User: The target is the carrier domain of AmbE, an AMB antimetabolite synthetase from Pseudomonas aeruginosa, and the binder is a nanobody.
Target sequence: AEDSVELRRVLKVLSRVLGRPLAADQGFASAGGHSLLGVQAIAELRRLTGRQLSLGLLQGDPDAREVVRRCHAAD
Starting nanobody, the first baseline: QVQLVESGGGSAQPGGSLRLSCAVSGSGFNYIAIGWFRQAPGKQRELVARIYVLFGGINYADSVKGRFTISRDNGWNTVYLQSNSLKPEDSAVYYCNVETEHPTTGDEYDYWGQGTQVTVSS

Predicted structure:
């Protein structure tokens, strides 16, 4: 599995919001990420990327790799 | 600590070009975004252009879109602003800005250069 700067930074944001480490193949919701934490994570990612990430970014229980792909596709 | 050294300012005729450079150095922080702001006398400092380290997002002020281009070297040691089709309204002090985040605490810090004057004759 690749371990890019993008993946590490997304994992860091998601883990901080969750209050515990998130594995790269672990889904955000599956790790305890409910909707309020999801909004918080999206706000932080918007700040870090300058991209207009949708509020549905974390829909469907994505892992961090899928979140990276979604960030690339945004805007 | 992050240090910023600006260069490339000066005088231009309308329709002319200038290339601003910002040498960025420092360690112990994650860079979030690096860019340029400007302030004309009696006006508030405004964003000109900003490039984000993560995913490469670029924001331009509407007033400079299509005329100014922000870029950087591969190592993020230098950020450039190529300013074409200059207008008298572009006259201002241009400041380099780096937004950082401490890698452990998440504390955010902004760093600013000394500013470089751009003057476009009327």
């Amino acid at each position: 599995a690749e371990d890019s700067v993008e993946l590490r930074r997304v994992l860091k944001v998601l883990s901080r919001v969750l209050g515990r480490p998130l594995a790269a193949d672990q889904g955000f919701a599956s790790a305890g990420g409910h909707s309020l934490l999801g909004v918080q994570a999206i706000a932080e990612l918007r700040r870090l990327t300058g991209r207009q990430l949708s509020l549905g970014l974390l829909q469907g229980d994505p892992d961090a790799r899928e979140v990276v792909r979604r960030c690339h596709a945004a805007d | 600590q992050v240090q910023l050294v600006e260069s490339g300012g000066g005088s231009a005729q309308p329709g002319g070009s200038l290339r601003l450079s910002c040498a960025v150095s420092g360690s112990g922080f994650n860079y979030i975004a690096i860019g340029w702001f400007r302030q004309a006398p009696g006006k508030q400092r405004e964003l000109v252009a900003r490039i984000y380290v993560l995913f490469g997002g670029i924001n331009y002020a509407d007033s400079v879109k299509g005329r100014f281009t922000i870029s950087r070297d591969n190592g993020w040691n230098t950020v450039y602003l190529q300013s074409n089709s200059l207008k008298p309204e572009d006259s201002a002090v241009y400041y380099c800005n780096v937004e950082t985040e401490h890698p452990t605490t998440g504390d955010e810090y902004d760093y600013w250069g000394q500013g470089t004057q751009v003057t476009v004759s009327s």
Residue numbers simply count along each chain as shown. Every structure and every outcome here is computed, not measured, so experiments could show something different. Trial 1 is Y52D, in CDR2. What does it do?

Expert: This change is predicted to be very harmful, so the baseline stays as it is. Y52 rests against the target's L48, T49 and G50. With D52 the model finds no placement it can trust, so the new contacts can't be read. A likely reason is that a small, charged side chain can't replace a large aromatic one against L48.

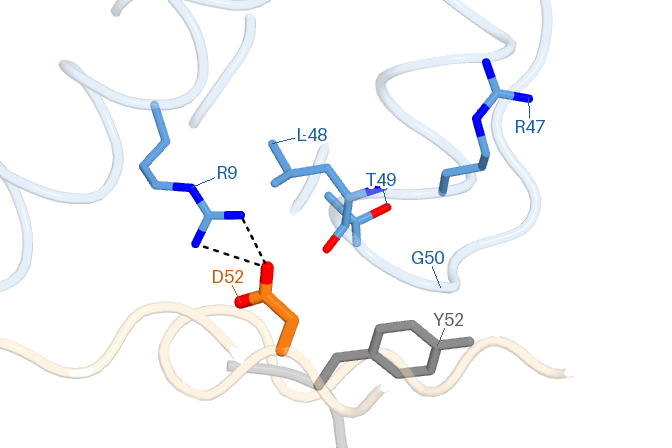
Y52D in close-up, with the old Y52 side chain in gray, the new D52 in orange, and target residues including L48, T49 and G50 in blue. These views use one predicted model apiece and draw its polar contacts as dashes; the description keeps to bonds found in a majority of the models.

User: Trial 2 is F55T, also in CDR2. How does it fare?

Expert: The predicted effect is strongly negative, and F55 stays. F55 covers a broad patch of the target: E6, V10, T49, V68, C71 and H72. Its backbone also hydrogen-bonds to the target's R51. T55 leaves the model without a dependable pose. Threonine is probably too small and too polar to fill the space the phenylalanine ring fills.

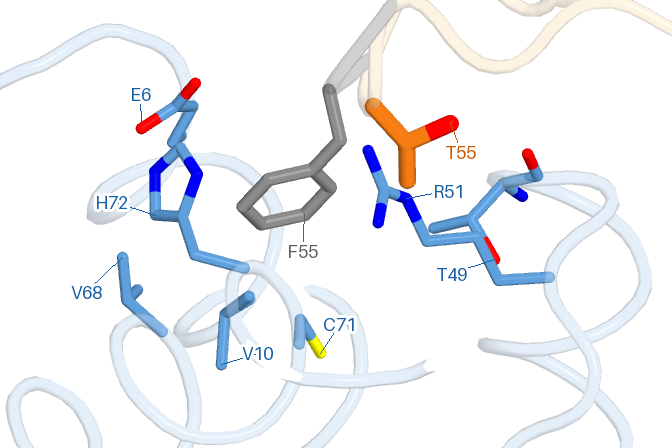
F55T laid onto the earlier design's pose, near target residues E6, V10, T49, R51, V68, C71 and H72.

User: Trial 3 makes two changes, N30W/L54K, one in CDR1 and one in CDR2. What is the result?

Expert: Together they are predicted to be harmful, though less severely than the previous two trials, and neither is kept. N30 only grazes the target's R9 and K12, while L54 sits against E6, R9 and T49. The model can't place the double variant reliably. Lysine puts a positive charge where a greasy side chain was, close to the target's R9, which may hurt. The trial can't say which change matters more.

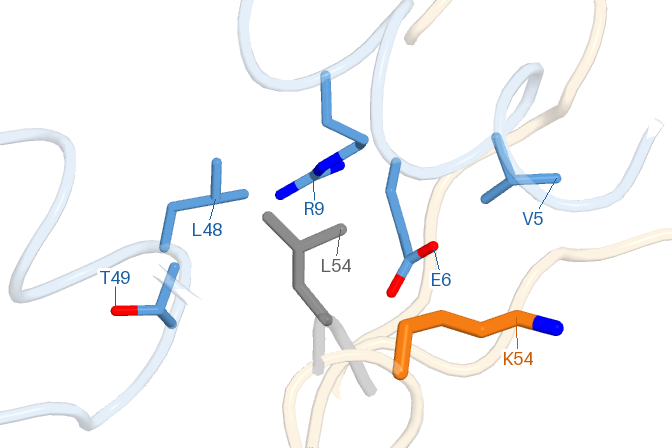
The L54K change in close-up, with target residues V5, E6, R9, L48 and T49.

User: Trial 4 returns to position 55 with F55H. Does histidine work there?

Expert: No, it is predicted to be very harmful, and the baseline is unchanged. The contacts at stake are those of F55 described in trial 2, and again no trustworthy pose emerges. Histidine keeps an aromatic ring, but a smaller and more polar one, which probably suits the greasy part of this patch, V10 and V68, less well.

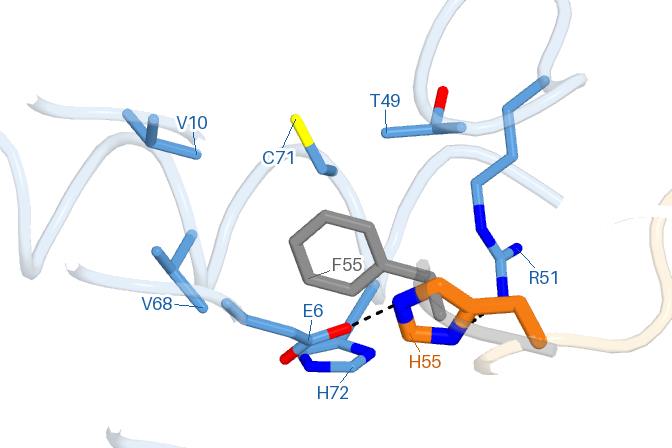
F55H in close-up, with target residues E6, V10, T49, R51, V68, C71 and H72.

User: Trial 5 is F55P. What happens with proline?

Expert: The predicted effect is negative, and again large, so F55 remains. The model can't settle on a pose with P55. Proline is greasy but much smaller than phenylalanine, so it probably can't cover the same area of the target. With no reliable pose, that remains a guess.

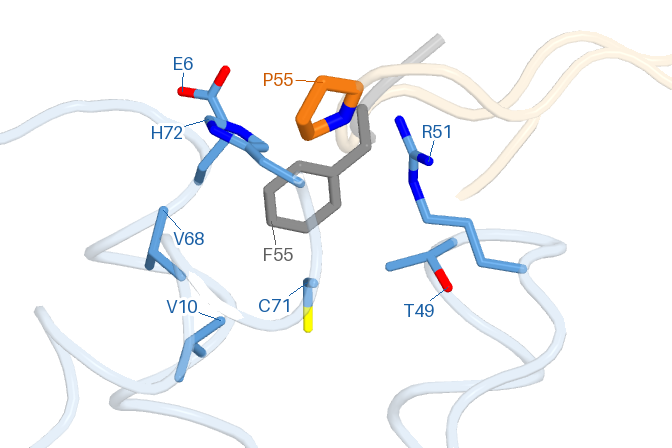
F55P in close-up, beside target residues E6, V10, T49, R51, V68, C71 and H72.

User: Trial 6 is F55G. What does glycine do at this position?

Expert: It is predicted to be helpful, and G55 joins the baseline. The ring's contacts disappear, but the backbone at G55 now hydrogen-bonds to the target's E6, R51 and H72, where F55 had only the bond to R51. Nearby, L54 gains contact with V10 and L48 and loses R9. Having no side chain may let the backbone come close to the target, something threonine, histidine and proline can't match.

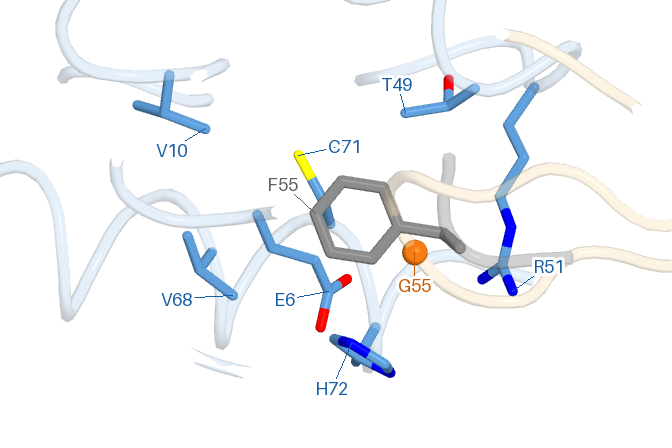
F55G in close-up, with target residues E6, V10, T49, R51, V68, C71 and H72.

User: Trial 7 is G57S, further along CDR2. Does it matter?

Expert: It is predicted to be harmless, with no real change either way, and it isn't carried forward. G57 lies at the edge of the target's R51, and S57 rests against it more fully. That extra contact seems to be worth little, perhaps because serine is so small.

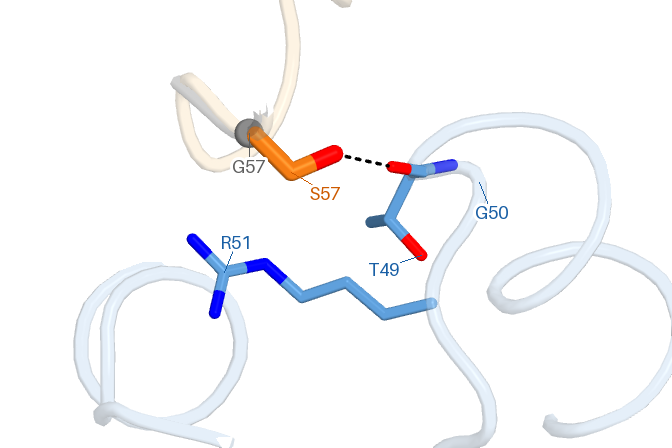
G57S in close-up, with target residues T49, G50 and R51.

User: Trial 8 pairs two CDR1 changes, F29D/Y31M. What is the verdict?

Expert: The pair is predicted to be helpful, and both changes enter the baseline. F29 has no steady contact with the target, whereas D29 forms a salt bridge with R8, a natural match of opposite charges. Y31 gives up its backbone hydrogen bond to R9, and M31 only brushes that residue. Elsewhere, N30 gains a backbone bond to R9 and E101 a salt bridge with R16, while P103 loses its backbone bond to K12 and L54 its contact with L48. This trial alone can't divide the credit.

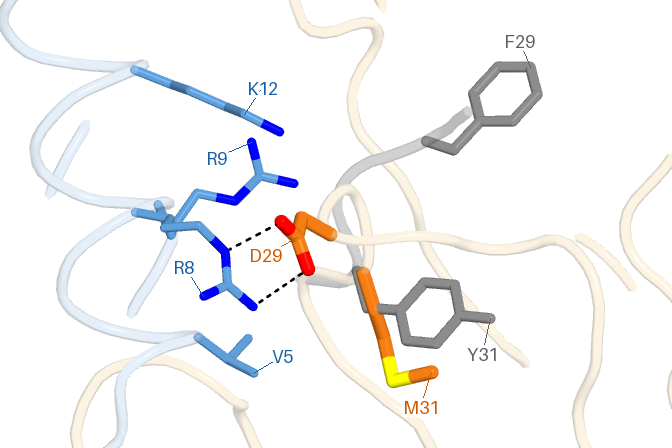
F29D/Y31M, with the old binder laid onto the new pose, near target residues V5, R8, R9 and K12.

User: Trial 9 is G55T, made on the current baseline. What is the effect?

Expert: This change is predicted to be very harmful, and G55 stays. It puts at risk the backbone hydrogen bonds from G55 to the target's E6, R51 and H72, and the model offers no firm pose for T55. Even a modest side chain may be too much where the backbone sits this close.

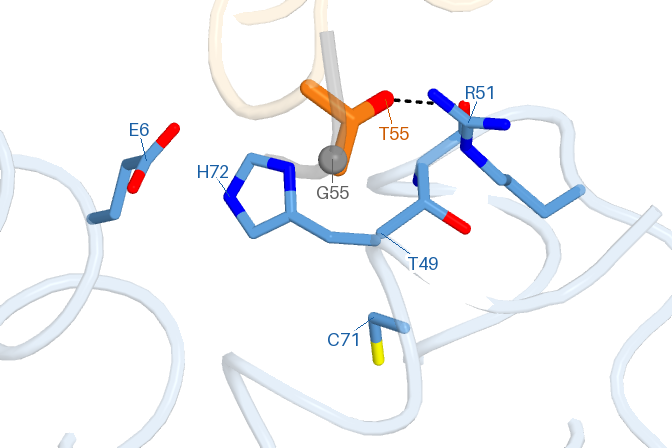
G55T in close-up, with target residues E6, T49, R51, C71 and H72.

User: Trial 10 is G55Q/G106L, joining CDR2 with CDR3. How does the pair do?

Expert: The predicted effect is negative and large, so neither change is kept. G55 has the backbone bonds just described, while G106 merely skims the target's R16. No reliable pose comes out. Glutamine's longer side chain could crowd the backbone at position 55, but G106L came along with it, so the blame can't be assigned.

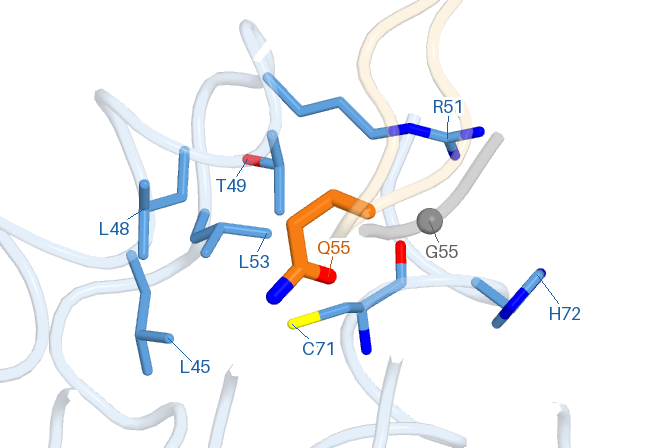
The G55Q change laid onto the earlier design's pose, near target residues L45, L48, T49, R51, L53, C71 and H72.

User: Trial 11 is M31Y, which restores the original residue in CDR1 while D29 stays. Does that change anything?

Expert: Hardly anything: it is predicted to be harmless, and the baseline keeps M31. Y31 regains the backbone hydrogen bond to the target's R9 that M31 lacks, yet the prediction doesn't move. Since D29 is present either way, this suggests that F29D accounts for most of the gain in trial 8.

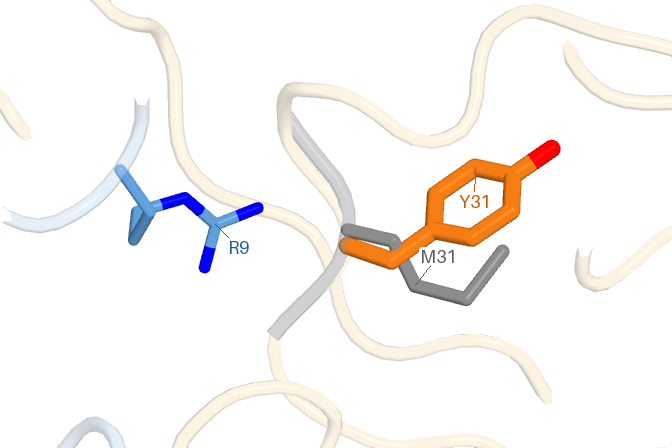
M31Y in close-up, beside target residue R9.

User: Trial 12 is V53H/L54S, two neighbors in CDR2. What comes of it?

Expert: The pair is predicted to be very harmful and is dropped. V53 has only slight contact with the target's V5 and E6, but L54 is well buried against E6, V10, T49 and C71. The variant has no pose to rely on. Serine is small and polar, so it probably can't make up for leucine's greasy contact, though V53H may share the blame.

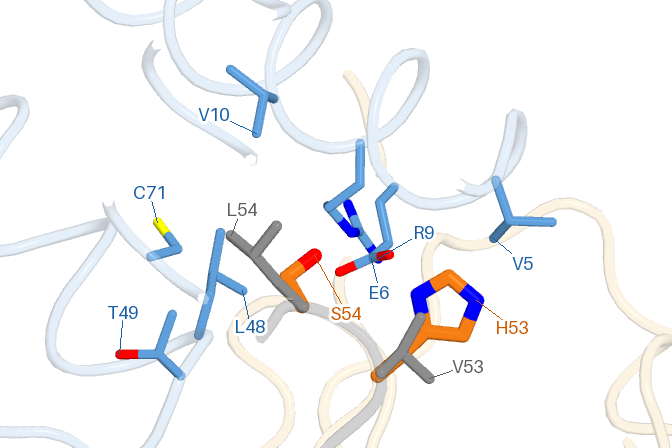
V53H/L54S laid onto the earlier design's pose, with target residues V5, E6, R9, V10, L48, T49 and C71.

User: Trial 13 is Y52W/L54Q, also in CDR2. Is it any better?

Expert: No, a strongly negative effect is predicted, and the baseline stands. Y52 now touches the target's T49 and G50, and L54 still fills its place against E6, V10, T49 and C71. The model can't place the pair with confidence. Glutamine is polar where leucine was greasy, which may be costly. Tryptophan's part can't be separated out.

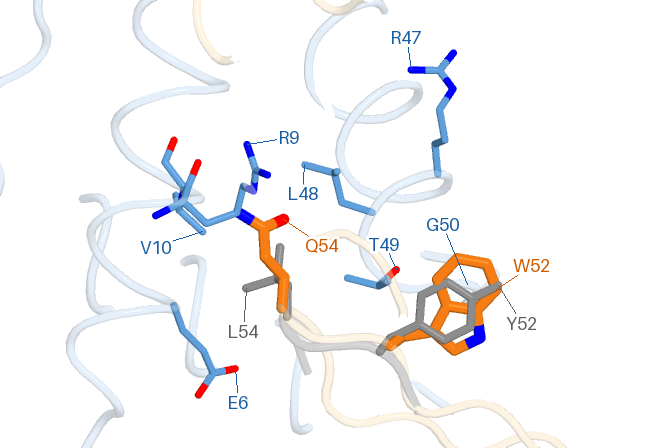
Y52W/L54Q laid onto the earlier design's pose, with target residues E6, R9, V10, R47, L48, T49 and G50.

User: Trial 14 is Y52S/V53N. What do these two smaller polar residues do?

Expert: They are predicted to be very harmful together, and neither is adopted. The S52 side chain hydrogen-bonds to the backbone of the target's L48 and touches T49, but contact with G50 is gone, and N53 has no steady contact at all. The nanobody also sits differently, so residue-by-residue comparison is loose. Serine's single bond probably doesn't make up for the lost tyrosine ring.

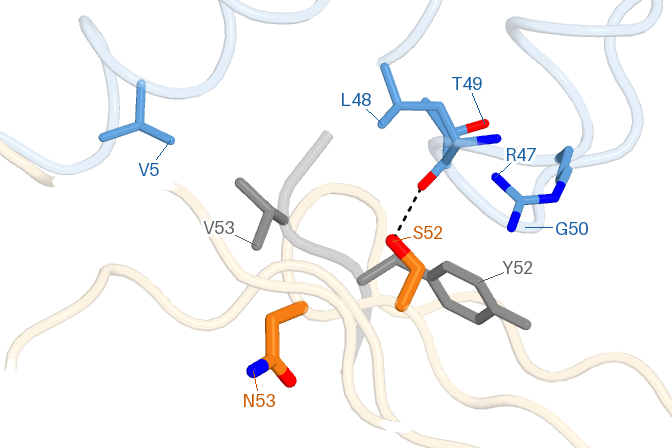
Y52S/V53N in close-up, with target residues V5, R47, L48, T49 and G50.

User: Trial 15 is G28I/G106I, one change in CDR1 and one in CDR3. Which way does it go?

Expert: The predicted effect is positive, and both changes join the baseline. G28 has no steady contact, while I28 rests against the target's V5, greasy against greasy, and its backbone hydrogen-bonds to R9. I106 still only skims the target, near R16 and R47. Y52 regains L48. In exchange, D29 touches R8 less but keeps its salt bridge, and N30 loses its backbone bond to R9. The contacts point to I28, but no trial separates the two.

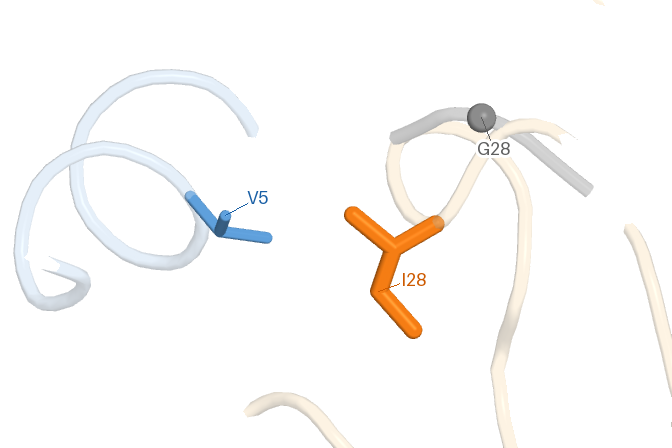
The G28I change, with the old binder laid onto the new pose, near target residue V5.

User: Trial 16 is D29N/I32G, both in CDR1. What is the outcome?

Expert: It is predicted to be very harmful, and D29 and I32 both stay. N29 still hydrogen-bonds to the target's R8, but without the charge that made a salt bridge. I32 rests against L48, and G32 barely reaches it. Further off, Y52 loses L48, E108 loses its salt bridge with R47, and E101 swaps R16 for R9. Lost charge and lost greasy contact could each contribute, and the trial can't weigh them.

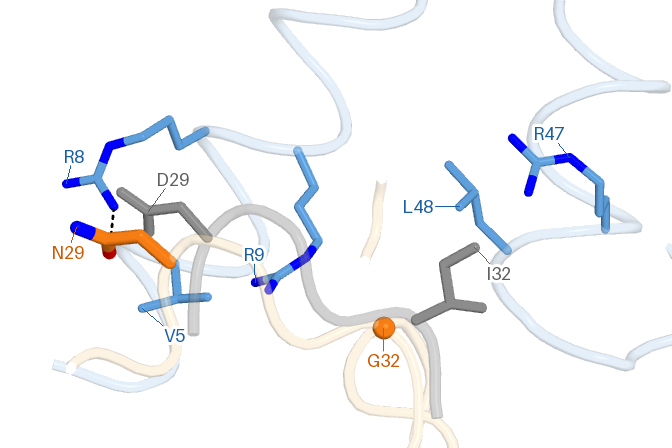
D29N/I32G in close-up, with target residues V5, R8, R9, R47 and L48.

User: Trial 17 is I32W/V53N. How does it turn out?

Expert: The pair is predicted to be very harmful, and the baseline holds. I32 sits against the target's L48, and V53 only grazes V5 and E6. No dependable pose is found. Tryptophan may simply be too bulky for isoleucine's place, but V53N could also contribute.

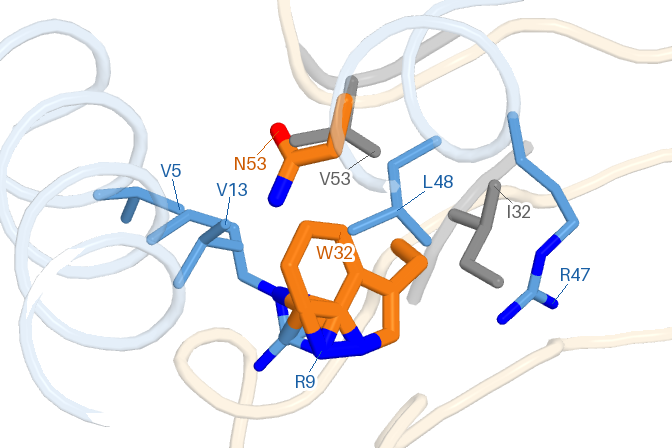
I32W/V53N in close-up, with target residues V5, R9, V13, R47 and L48.

User: Which design is the best overall, and what does this target want from a binder?

Expert: The best is the baseline from trial 15, which carries G28I, F29D, Y31M, F55G and G106I. It is predicted to be far better than the starting design.
Best design: QVQLVESGGGSAQPGGSLRLSCAVSGSIDNMIAIGWFRQAPGKQRELVARIYVLGGGINYADSVKGRFTISRDNGWNTVYLQSNSLKPEDSAVYYCNVETEHPTTIDEYDYWGQGTQVTVSS

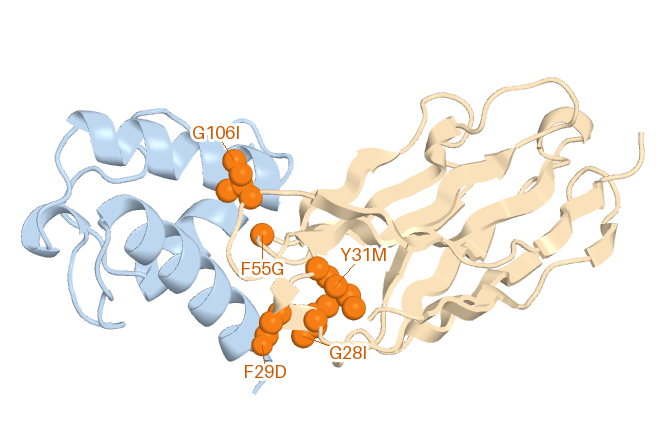
The whole complex, with the target in pale blue, the nanobody in pale orange, and the side chains that differ from the start as orange spheres.

The predictions favor a CDR2 that meets the target closely. Position 55 wants glycine, whose backbone bonds to E6, R51 and H72. Phenylalanine is a workable second, while threonine, histidine and proline all fare badly, as does glutamine in a paired trial. Position 54 wants a greasy side chain against V10 and C71: lysine, serine and glutamine all lose, though always alongside another change. Position 52 wants tyrosine against L48, T49 and G50. Aspartate fails there on its own, and serine and tryptophan fail in pairs.

In CDR1, an acid at position 29 suits the target's R8, and isoleucine at 28 appears to suit V5. Isoleucine at 32 fits L48, where glycine and tryptophan both lose in paired trials. Position 31 is tolerant, with methionine and tyrosine about equal.

In CDR3, E101 and E108 form salt bridges with R16 and R47, and the backbone of P103 bonds to K12. None of these three was varied, so their value is inferred from contacts alone.

The things to avoid are side chains other than phenylalanine in place of G55, and, more tentatively, polar or charged replacements for L54 and the loss of the acid at 29. This face of the target is rich in arginine, so well-placed acids are a sensible choice.